Editing a minibinder against a DUF4254 domain-containing protein

The target is a DUF4254 domain-containing protein from Cytophagia.

Target sequence: MEITDVPENETDERILHTLELIRRWHNVLAMHQNAPEPSELAIAQYTDLITELTAKLAELIEARYGLTLELKPAKPKQTA

Starting binder sequence: QSASIETIAVALAEILIDSGVDTITISSDDIEEEINIEDIYKYAEDGDDGDIDISDTDIAFIIALKLYDIISKLLNQ

Predicted complex (target, then binder):
């Protein structure tokens, strides 16, 4: 709910940018995971990038709203 | 564009569907709310169900609604 918009446009811009980067890198990760010969190195690198961006998002959301956000990965599962 | 609660909830929901994240915890002070993505998929399949085609878009929408409700509740408490 956004009844009173706080003028923290810089933080808002960083949140939106971080969300867009996470989405872009996740699409790239999915492409690598679905490739005919998936590269474990590339998958690990994009996973690390997404992890870093998610941590930054959590910091920004905490700064903007005072909420603590934690995302836990699913169990690794190698079935399709 | 502002990072409204609705915008954040929708974007997070889309990320969560694709990210391999299973659990989201959102807390403020001593209050903590948790969303388990697997439970949402199970709810959507078992709901009222058999006639309902549940897509990833529908799951993302359900996640977004839960996130919005939780965030709004924590901010308005």
């Amino acid at each position: 709910m956004e009844i009173t918009d706080v003028p923290e446009n810089e933080t808002d811009e960083r949140i939106l940018h971080t969300l867009e980067l996470i989405r872009r890198w996740h699409n790239v990760l999915a492409m690598h995971q679905n490739a005919p010969e998936p590269s474990e190195l590339a998958i690990a690198q994009y996973t690390d990038l997404i992890t870093e961006l998610t941590a930054k998002l959590a910091e920004l959301i905490e700064a903007r709203y005072g909420l603590t956000l934690e995302l836990k990965p699913a169990k690794p599962k190698q079935t399709a | 564009q502002s990072a409204s609660i609705e915008t954040i909830a929708v974007a997070l929901a889309e990320i969560l569907i694709d990210s391999g994240v299973d659990t989201i915890t959102i807390s403020s002070d001593d209050i903590e709310e948790e969303i388990n993505i697997e439970d949402i998929y199970k709810y959507a399949e078992d709901g009222d169900d058999g006639d309902i085609d549940i897509s990833d878009t529908d799951i993302a929408f359900i996640i977004a609604l839960k996130l919005y409700d939780i965030i709004s509740k924590l901010l308005n408490q």

All structures and binding effects described here are computed predictions, not laboratory measurements.

1. The first mutant is I15V/D22A. Binder Ile15, in the first helix, rests on target Leu19 and Ile22, while Asp22, in the first strand, bonds through its backbone to target Lys72 and touches Ala74. In this mutant, the predicted hold on the target is stronger. Val15 adds target Arg23 and Ala22 keeps the old contacts. Slightly smaller side chains may let the binder settle better, though neither edit is tested alone. This becomes the parent sequence.

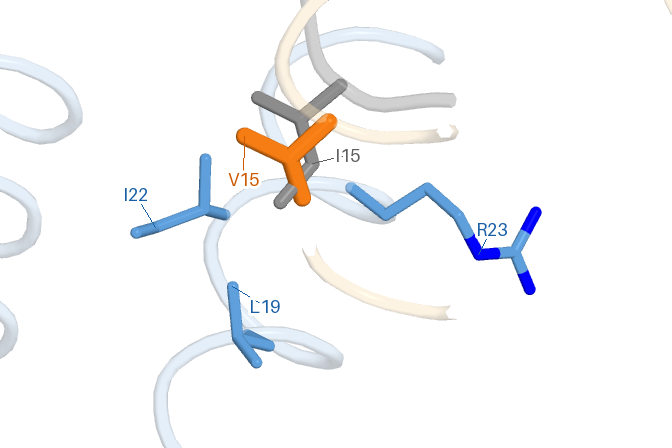
I15V beside target Leu19, Ile22 and Arg23, with the old side chain gray, the new one orange and target residues blue. The close-ups each come from a single predicted structure, whose polar contacts are dashed; the discussion ignores those that don't recur across predictions.

2. A11T/L12Q/I26L changes two helix residues lying against target Leu19, plus strand residue Ile26, which contacts target Leu67 and Leu69. Bottom line: far poorer predicted binding. The model cannot place the binder reliably. Polar glutamine on a hydrophobic patch is a plausible cause, but the other edits may contribute.

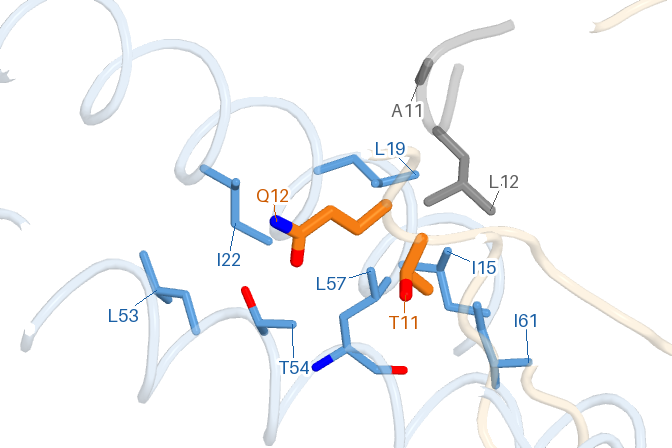
L12Q and A11T overlaid on the earlier pose, near target Leu19, Ile22 and Leu57.

3. In I8Y/L16G/S28Q, binder Ile8 starts against target Ile15, Leu16 and Tyr65, binder Leu16 meets target Leu71, and Ser28 grazes target Gly66 and Leu67. Status: predicted affinity greatly diminished versus the parent sequence. No dependable complex emerges. Glycine removes a hydrophobic side chain and tends to loosen helices, while tyrosine may crowd position 8.

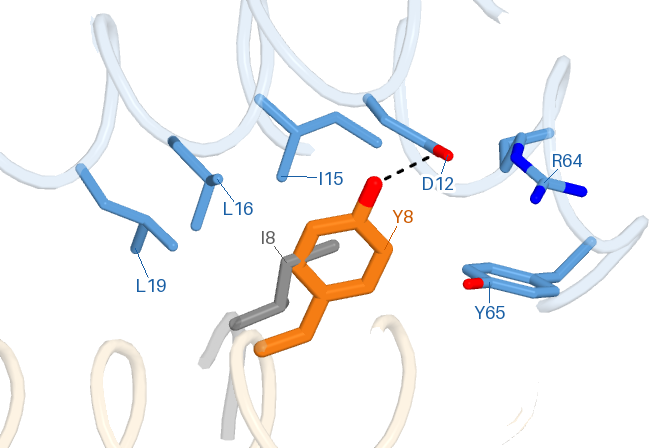
I8Y among target Ile15, Leu16 and Tyr65.

4. G20A/T25Q alters loop residue Gly20 and strand residue Thr25, whose backbones hydrogen-bond to target Ala74 and Glu70, respectively. The modelled hold is essentially unchanged, so the parent sequence stays. Both bonds survive, as suits interactions that need no particular side chain. Binder Asp18 and Ser19 lose hydrogen bonds to target His26 at no evident cost.

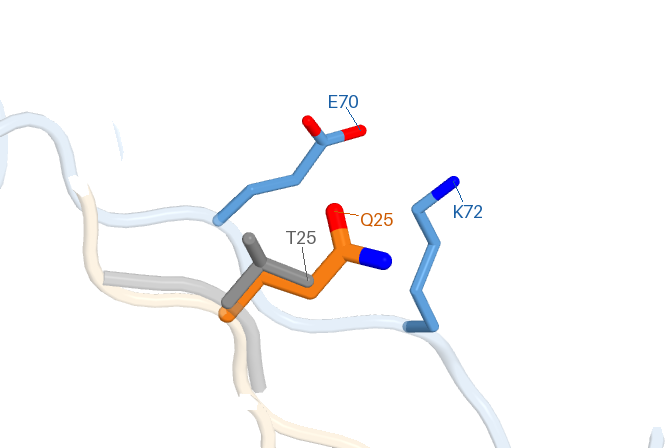
T25Q beside target Glu70 and Lys72.

5. V15F/D18N edits the first helix, where Val15 touches target Leu19, Ile22 and Arg23, and Asp18 contacts and hydrogen-bonds to target His26. Bottom line: predicted binding about the same, and neither edit is kept. Phe15 reaches target Thr54 and Leu71 but leaves Arg23, and Asn18 loses the hydrogen bond. Binder Leu12 and Leu16 also lose contacts, so the ring may merely trade one kind of packing for another.

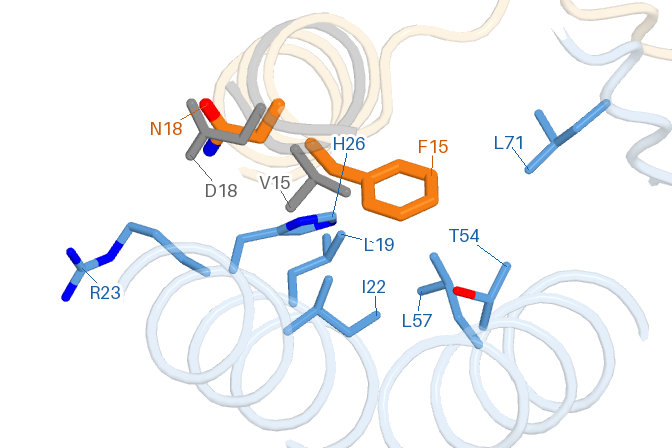
V15F and D18N with target Leu19, Ile22, His26, Thr54 and Leu71.

6. I5D/L12Y/D18E replaces the helix residues that meet target Tyr65, Leu19 and His26, in that order. Status: computed affinity sharply reduced. Asp5 gains a salt bridge to target Arg64 and a hydrogen bond to Tyr65, but sits near the like-charged Asp12. Tyr12 extends to target Leu57 and Leu69, Glu18 makes only glancing contact, and the binder's third helix loses packing against target Leu67. Repulsion and extra bulk may together disturb the fit.

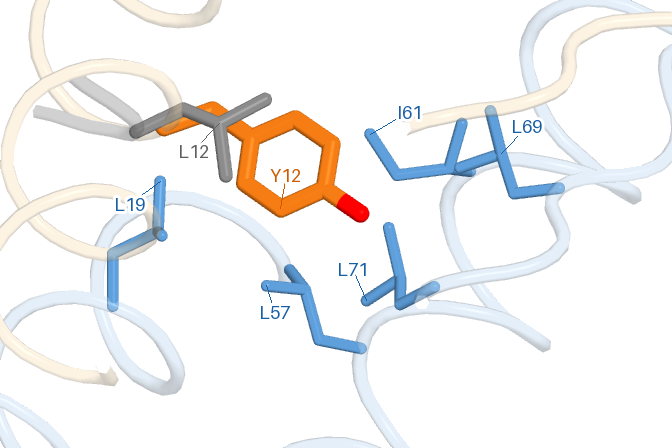
L12Y among target Leu19, Leu57 and Leu69.

7. L12E/V15F/I24V combines two helix positions over target Leu19 with strand residue Ile24, which leans on target Leu71. The predicted hold is much weaker, with no trustworthy binding arrangement. Since Phe15 is tolerated in mutant 5, suspicion falls mainly on Glu12: burying a charge against leucine is costly.

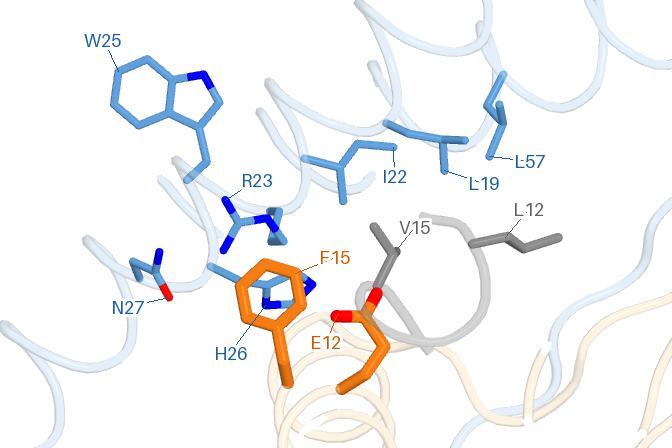
V15F and L12E overlaid on the earlier pose, near target Leu19, Ile22 and Arg23.

8. A22D/T23S/I26V runs along the binder's first strand. Ala22 and Thr23 pair with the backbone of target Lys72, and Ile26 covers target Leu67 and Leu69. Bottom line: predicted binding largely unaffected, and the parent sequence stands. The pairing persists, Asp22 adds target Pro73, and Val26 reaches both leucines. Valine probably suffices here because it is also hydrophobic and well suited to strands.

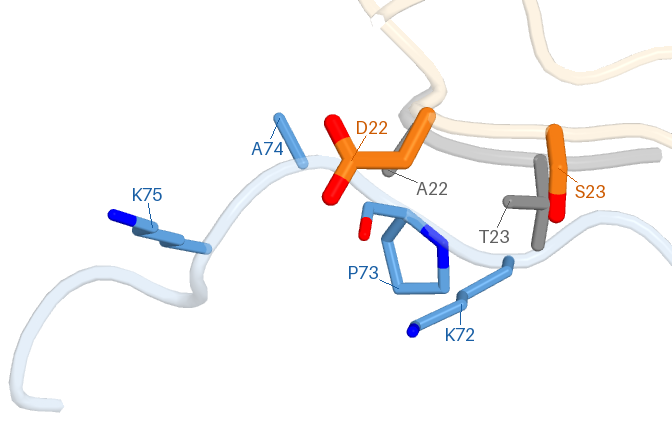
A22D and T23S beside target Lys72, Pro73 and Ala74.

9. In G20N/T23E/I24V, binder Gly20 and Thr23 start with backbone bonds to target Ala74 and Lys72, and Ile24 touches target Leu71. Status: predicted affinity improved over the parent sequence. All those contacts remain, and Glu23 now lies against Lys72. Their opposite charges may help, although no salt bridge appears and the edits cannot be credited separately. All three carry forward.

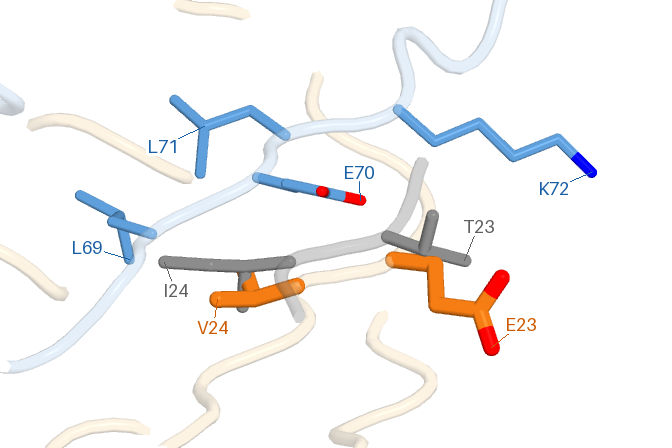
T23E and I24V along target Leu69 to Lys72.

10. V15L/I26N changes the helix residue on target Leu19, Ile22 and Arg23 and the strand residue on target Leu67 and Leu69. The modelled hold is far weaker. Leu15 loses Arg23, while Asn26 gives up Leu69 and hydrogen-bonds to the backbone of target Thr68. Binder Ile5 and Leu75 also shed hydrophobic contacts. Position 15 has accepted larger residues, so a polar group between the leucines seems the likelier problem.

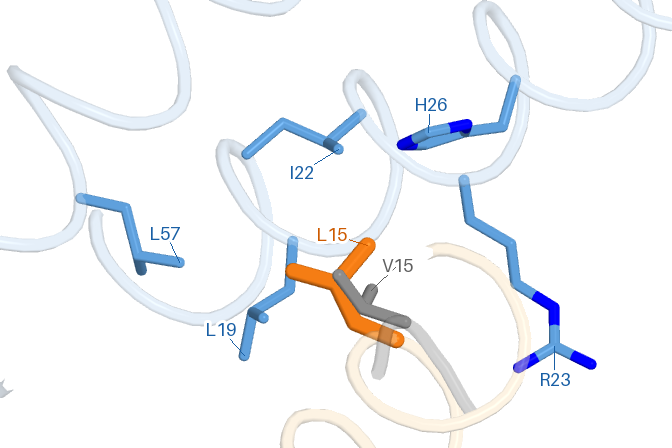
V15L near target Leu19, Ile22 and Arg23.

11. L12A/V15Y/A22Y again edits binder Leu12 and Val15 over target Leu19, along with Ala22 beside target Lys72 and Ala74. Bottom line: much poorer predicted binding, with the binder's position left uncertain. Alanine may leave a gap, and Tyr15 may bury a hydroxyl. Every mutant replacing Leu12 has fared badly, which suggests that leucine fits closely, though each carries other edits.

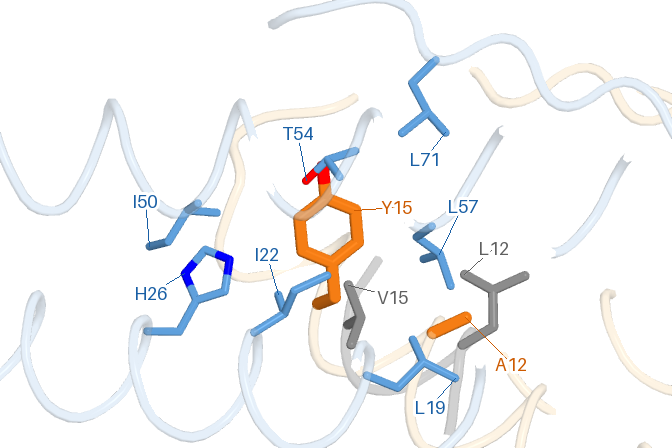
V15Y and L12A near target Leu19, Ile22 and Leu57.

12. In S2V/V21W/S27L, binder Ser2 has no lasting target contact, loop residue Val21 touches target Leu71, and Ser27 pairs with the backbone of target Thr68. Status: expected affinity far below that of the parent sequence. Yet Val2 finds target Asn9, Trp21 adds Thr54, Lys72 and Pro73, and Leu27 lies across Thr68 and Glu70. Binder Leu16 loses target Leu71 and Ser19 loses its bond to target His26, so tryptophan may be displacing its neighbors.

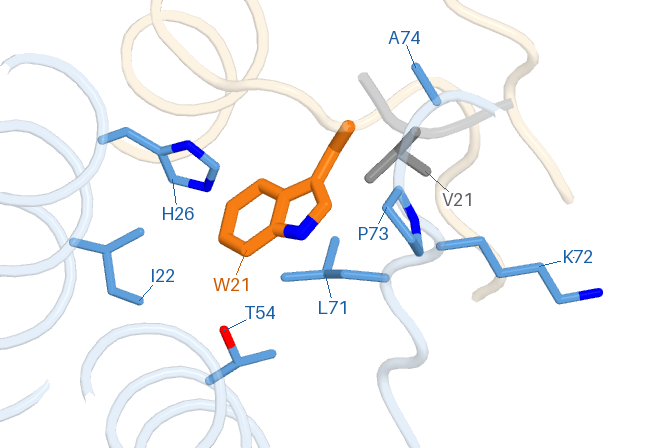
V21W among target Thr54, Leu71, Lys72 and Pro73.

13. A11K/D18A edits binder Ala11, on target Leu19, and Asp18, which now touches target His26 and forms a salt bridge with Arg23. The predicted hold is about the same, and the parent sequence remains. Lys11 adds target Leu16, while Ala18 keeps only His26. Either both changes matter little or a gain offsets the lost bridge.

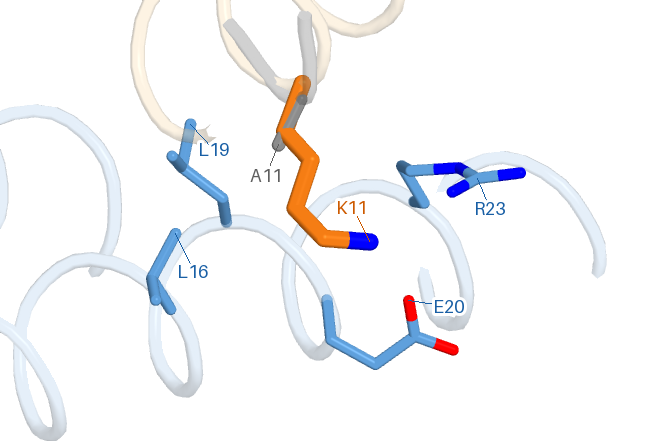
A11K near target Leu16, Leu19, Glu20 and Arg23.

14. I5V/D18G/T25I changes binder Ile5 on target Tyr65, Asp18 beside target Arg23 and His26, and Thr25 opposite target Glu70. Bottom line: no clear change in computed binding, so nothing is adopted. Val5 keeps Tyr65, Gly18 bonds to His26 through its backbone, and Ile25 adds packing on target Glu70 and Lys72. Binder positions 14 and 18 both lose their bridges to Arg23, suggesting these are dispensable or offset by the new packing.

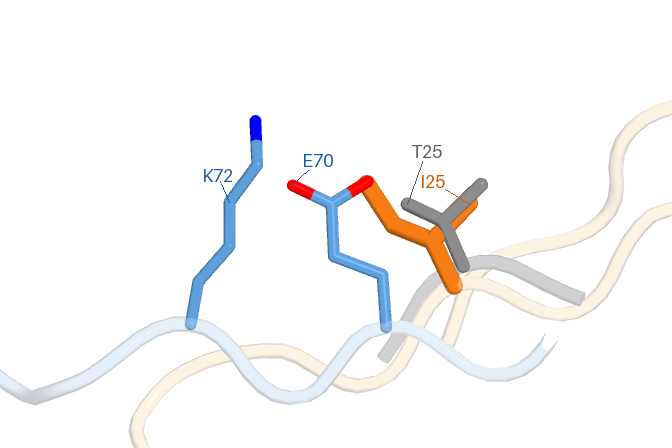
T25I beside target Glu70 and Lys72.

15. A11V/L16R alters helix residues Ala11, against target Leu19, and Leu16, against target Leu71. Status: predicted affinity greatly diminished, and the model settles on no convincing complex. As in mutant 3, losing binder Leu16 probably removes important hydrophobic packing. Valine, like threonine in mutant 2, also branches near the backbone, which may suit helical position 11 poorly.

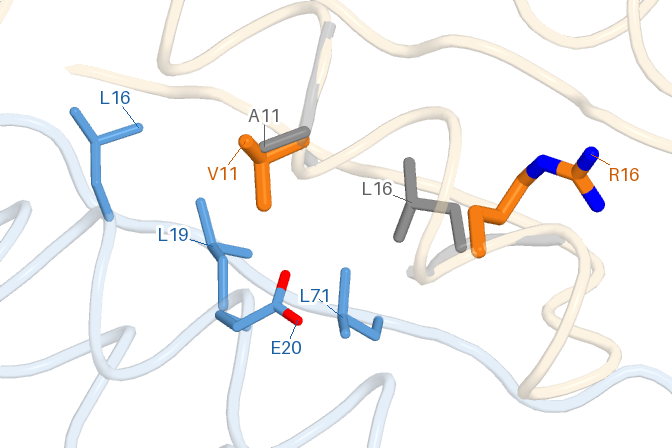
A11V and L16R overlaid on the earlier pose, near target Leu19 and Leu71.

16. In I5Q/E14S/I26V, binder Ile5 starts on target Tyr65, Glu14 forms a salt bridge with target Arg23, and Ile26 spans target Leu67 and Leu69. The predicted hold is weaker. Gln5 still meets Tyr65, but Ser14 makes no stable contact, Val26 reaches only Leu67, and binder Val15 leaves Arg23. Valine at 26 and loss of the bridge are each tolerated earlier, so the cause may be polar Gln5 or several small losses combined.

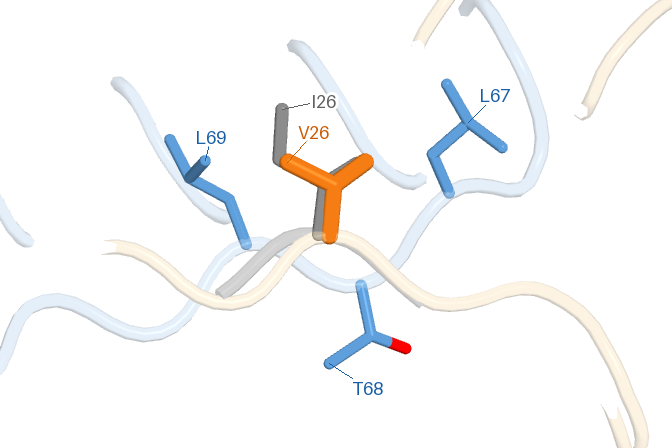
I26V beside target Leu67, Thr68 and Leu69.

17. Q1D/I5Y changes binder Gln1, now free of the target, and Ile5, on target Tyr65. Bottom line: modelled binding essentially unaffected, and the parent sequence is retained. Asp1 stays free and Tyr5 keeps the contact. Position 5 seems to care more about a nonpolar surface than about size.

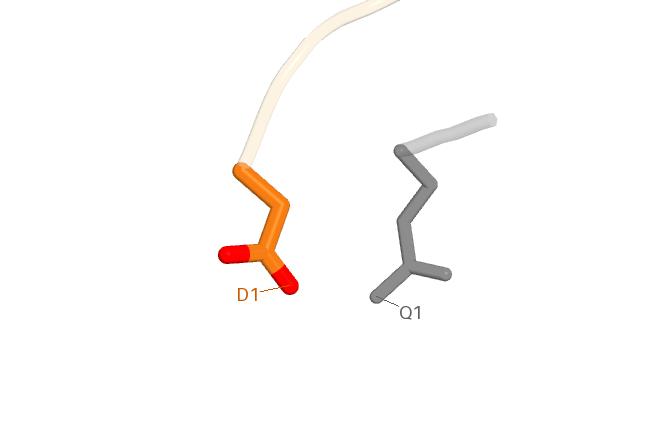
Q1D, with the old binder overlaid on the new pose and no target residue close enough to draw.

18. Q1S/S4I/A11K edits binder Gln1 and Ser4, neither in steady contact with the target, and Ala11 on target Leu19. Status: predicted affinity improved, making this the parent sequence. Ser1 remains free, Ile4 rests against target Asp12, and Lys11 keeps Leu19 while forming a salt bridge with target Glu20. Lysine's hydrocarbon stem and charged tip plausibly suit this pair. However, mutant 13 also has Lys11, with neither this bridge nor a gain, so the accompanying residues probably matter.

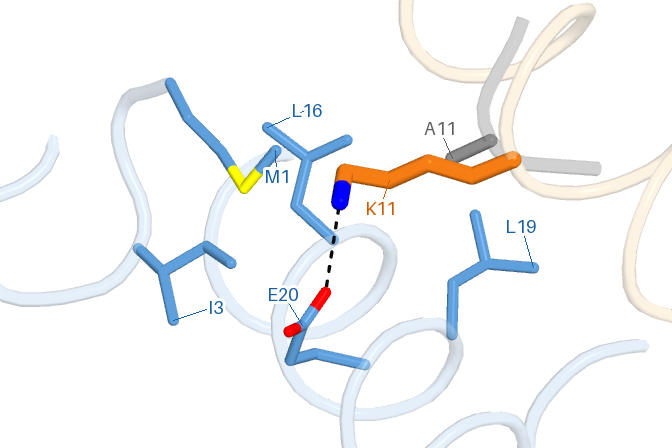
A11K near target Leu16, Leu19 and Glu20.

19. E34S/A44L changes the binder's second strand and second helix, at positions with no persistent target contact. The predicted hold is about the same, so the parent sequence stays. Neither new residue engages the target, which likely explains the result.

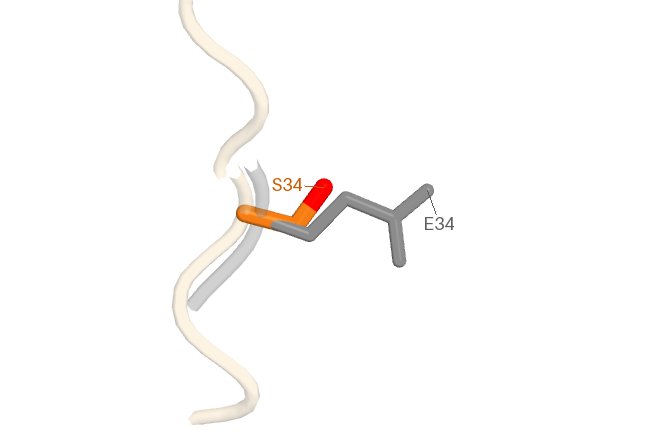
E34S, with no target residue close enough to draw.

The best design overall is mutant 18, carrying Q1S/S4I/A11K/I15V/G20N/D22A/T23E/I24V. Its interface is modelled with confidence, and it is predicted to bind far better than the starting binder.

Final binder sequence: SSAIIETIAVKLAEVLIDSNVAEVTISSDDIEEEINIEDIYKYAEDGDDGDIDISDTDIAFIIALKLYDIISKLLNQ

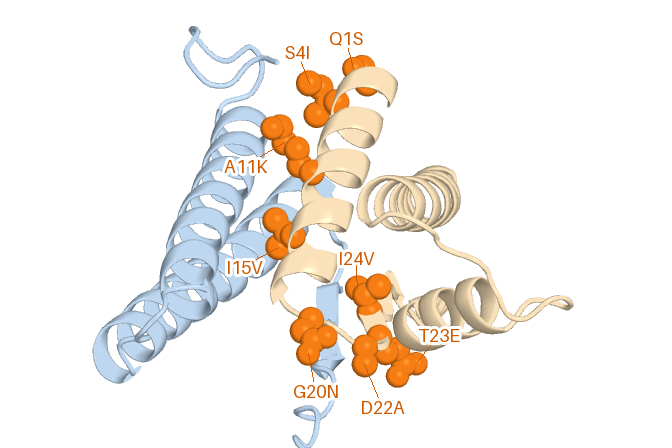
The final complex, with the target pale blue, the binder pale orange and side chains that differ from the start as orange spheres.

The predictions favor a binder that lays a hydrophobic helix face over target Ile15, Leu19, Ile22 and Tyr65 and pairs a strand with the target backbone from Thr68 to Lys72. They favor leucine at binder positions 12 and 16, isoleucine at 8, a nonpolar residue at 5, and compact hydrophobic residues at 15, 21, 24 and 26. Positions 21, 24 and 26, with Ile71, Leu74 and Leu75 in the binder's third helix, cover target Leu67, Leu69 and Leu71.

Around this core, the preferred design places complementary charges: binder Lys11 by target Glu20, Glu23 by Lys72, and Glu14 and Asp18 by Arg23. Binder positions 18, 20, 22, 23 and 25 accept varied side chains. The predictions argue against polar or charged groups in the core, replacing either helix leucine, and probably tryptophan at 21, even when such changes create new contacts. Because the edits always come in groups, these preferences remain inferences.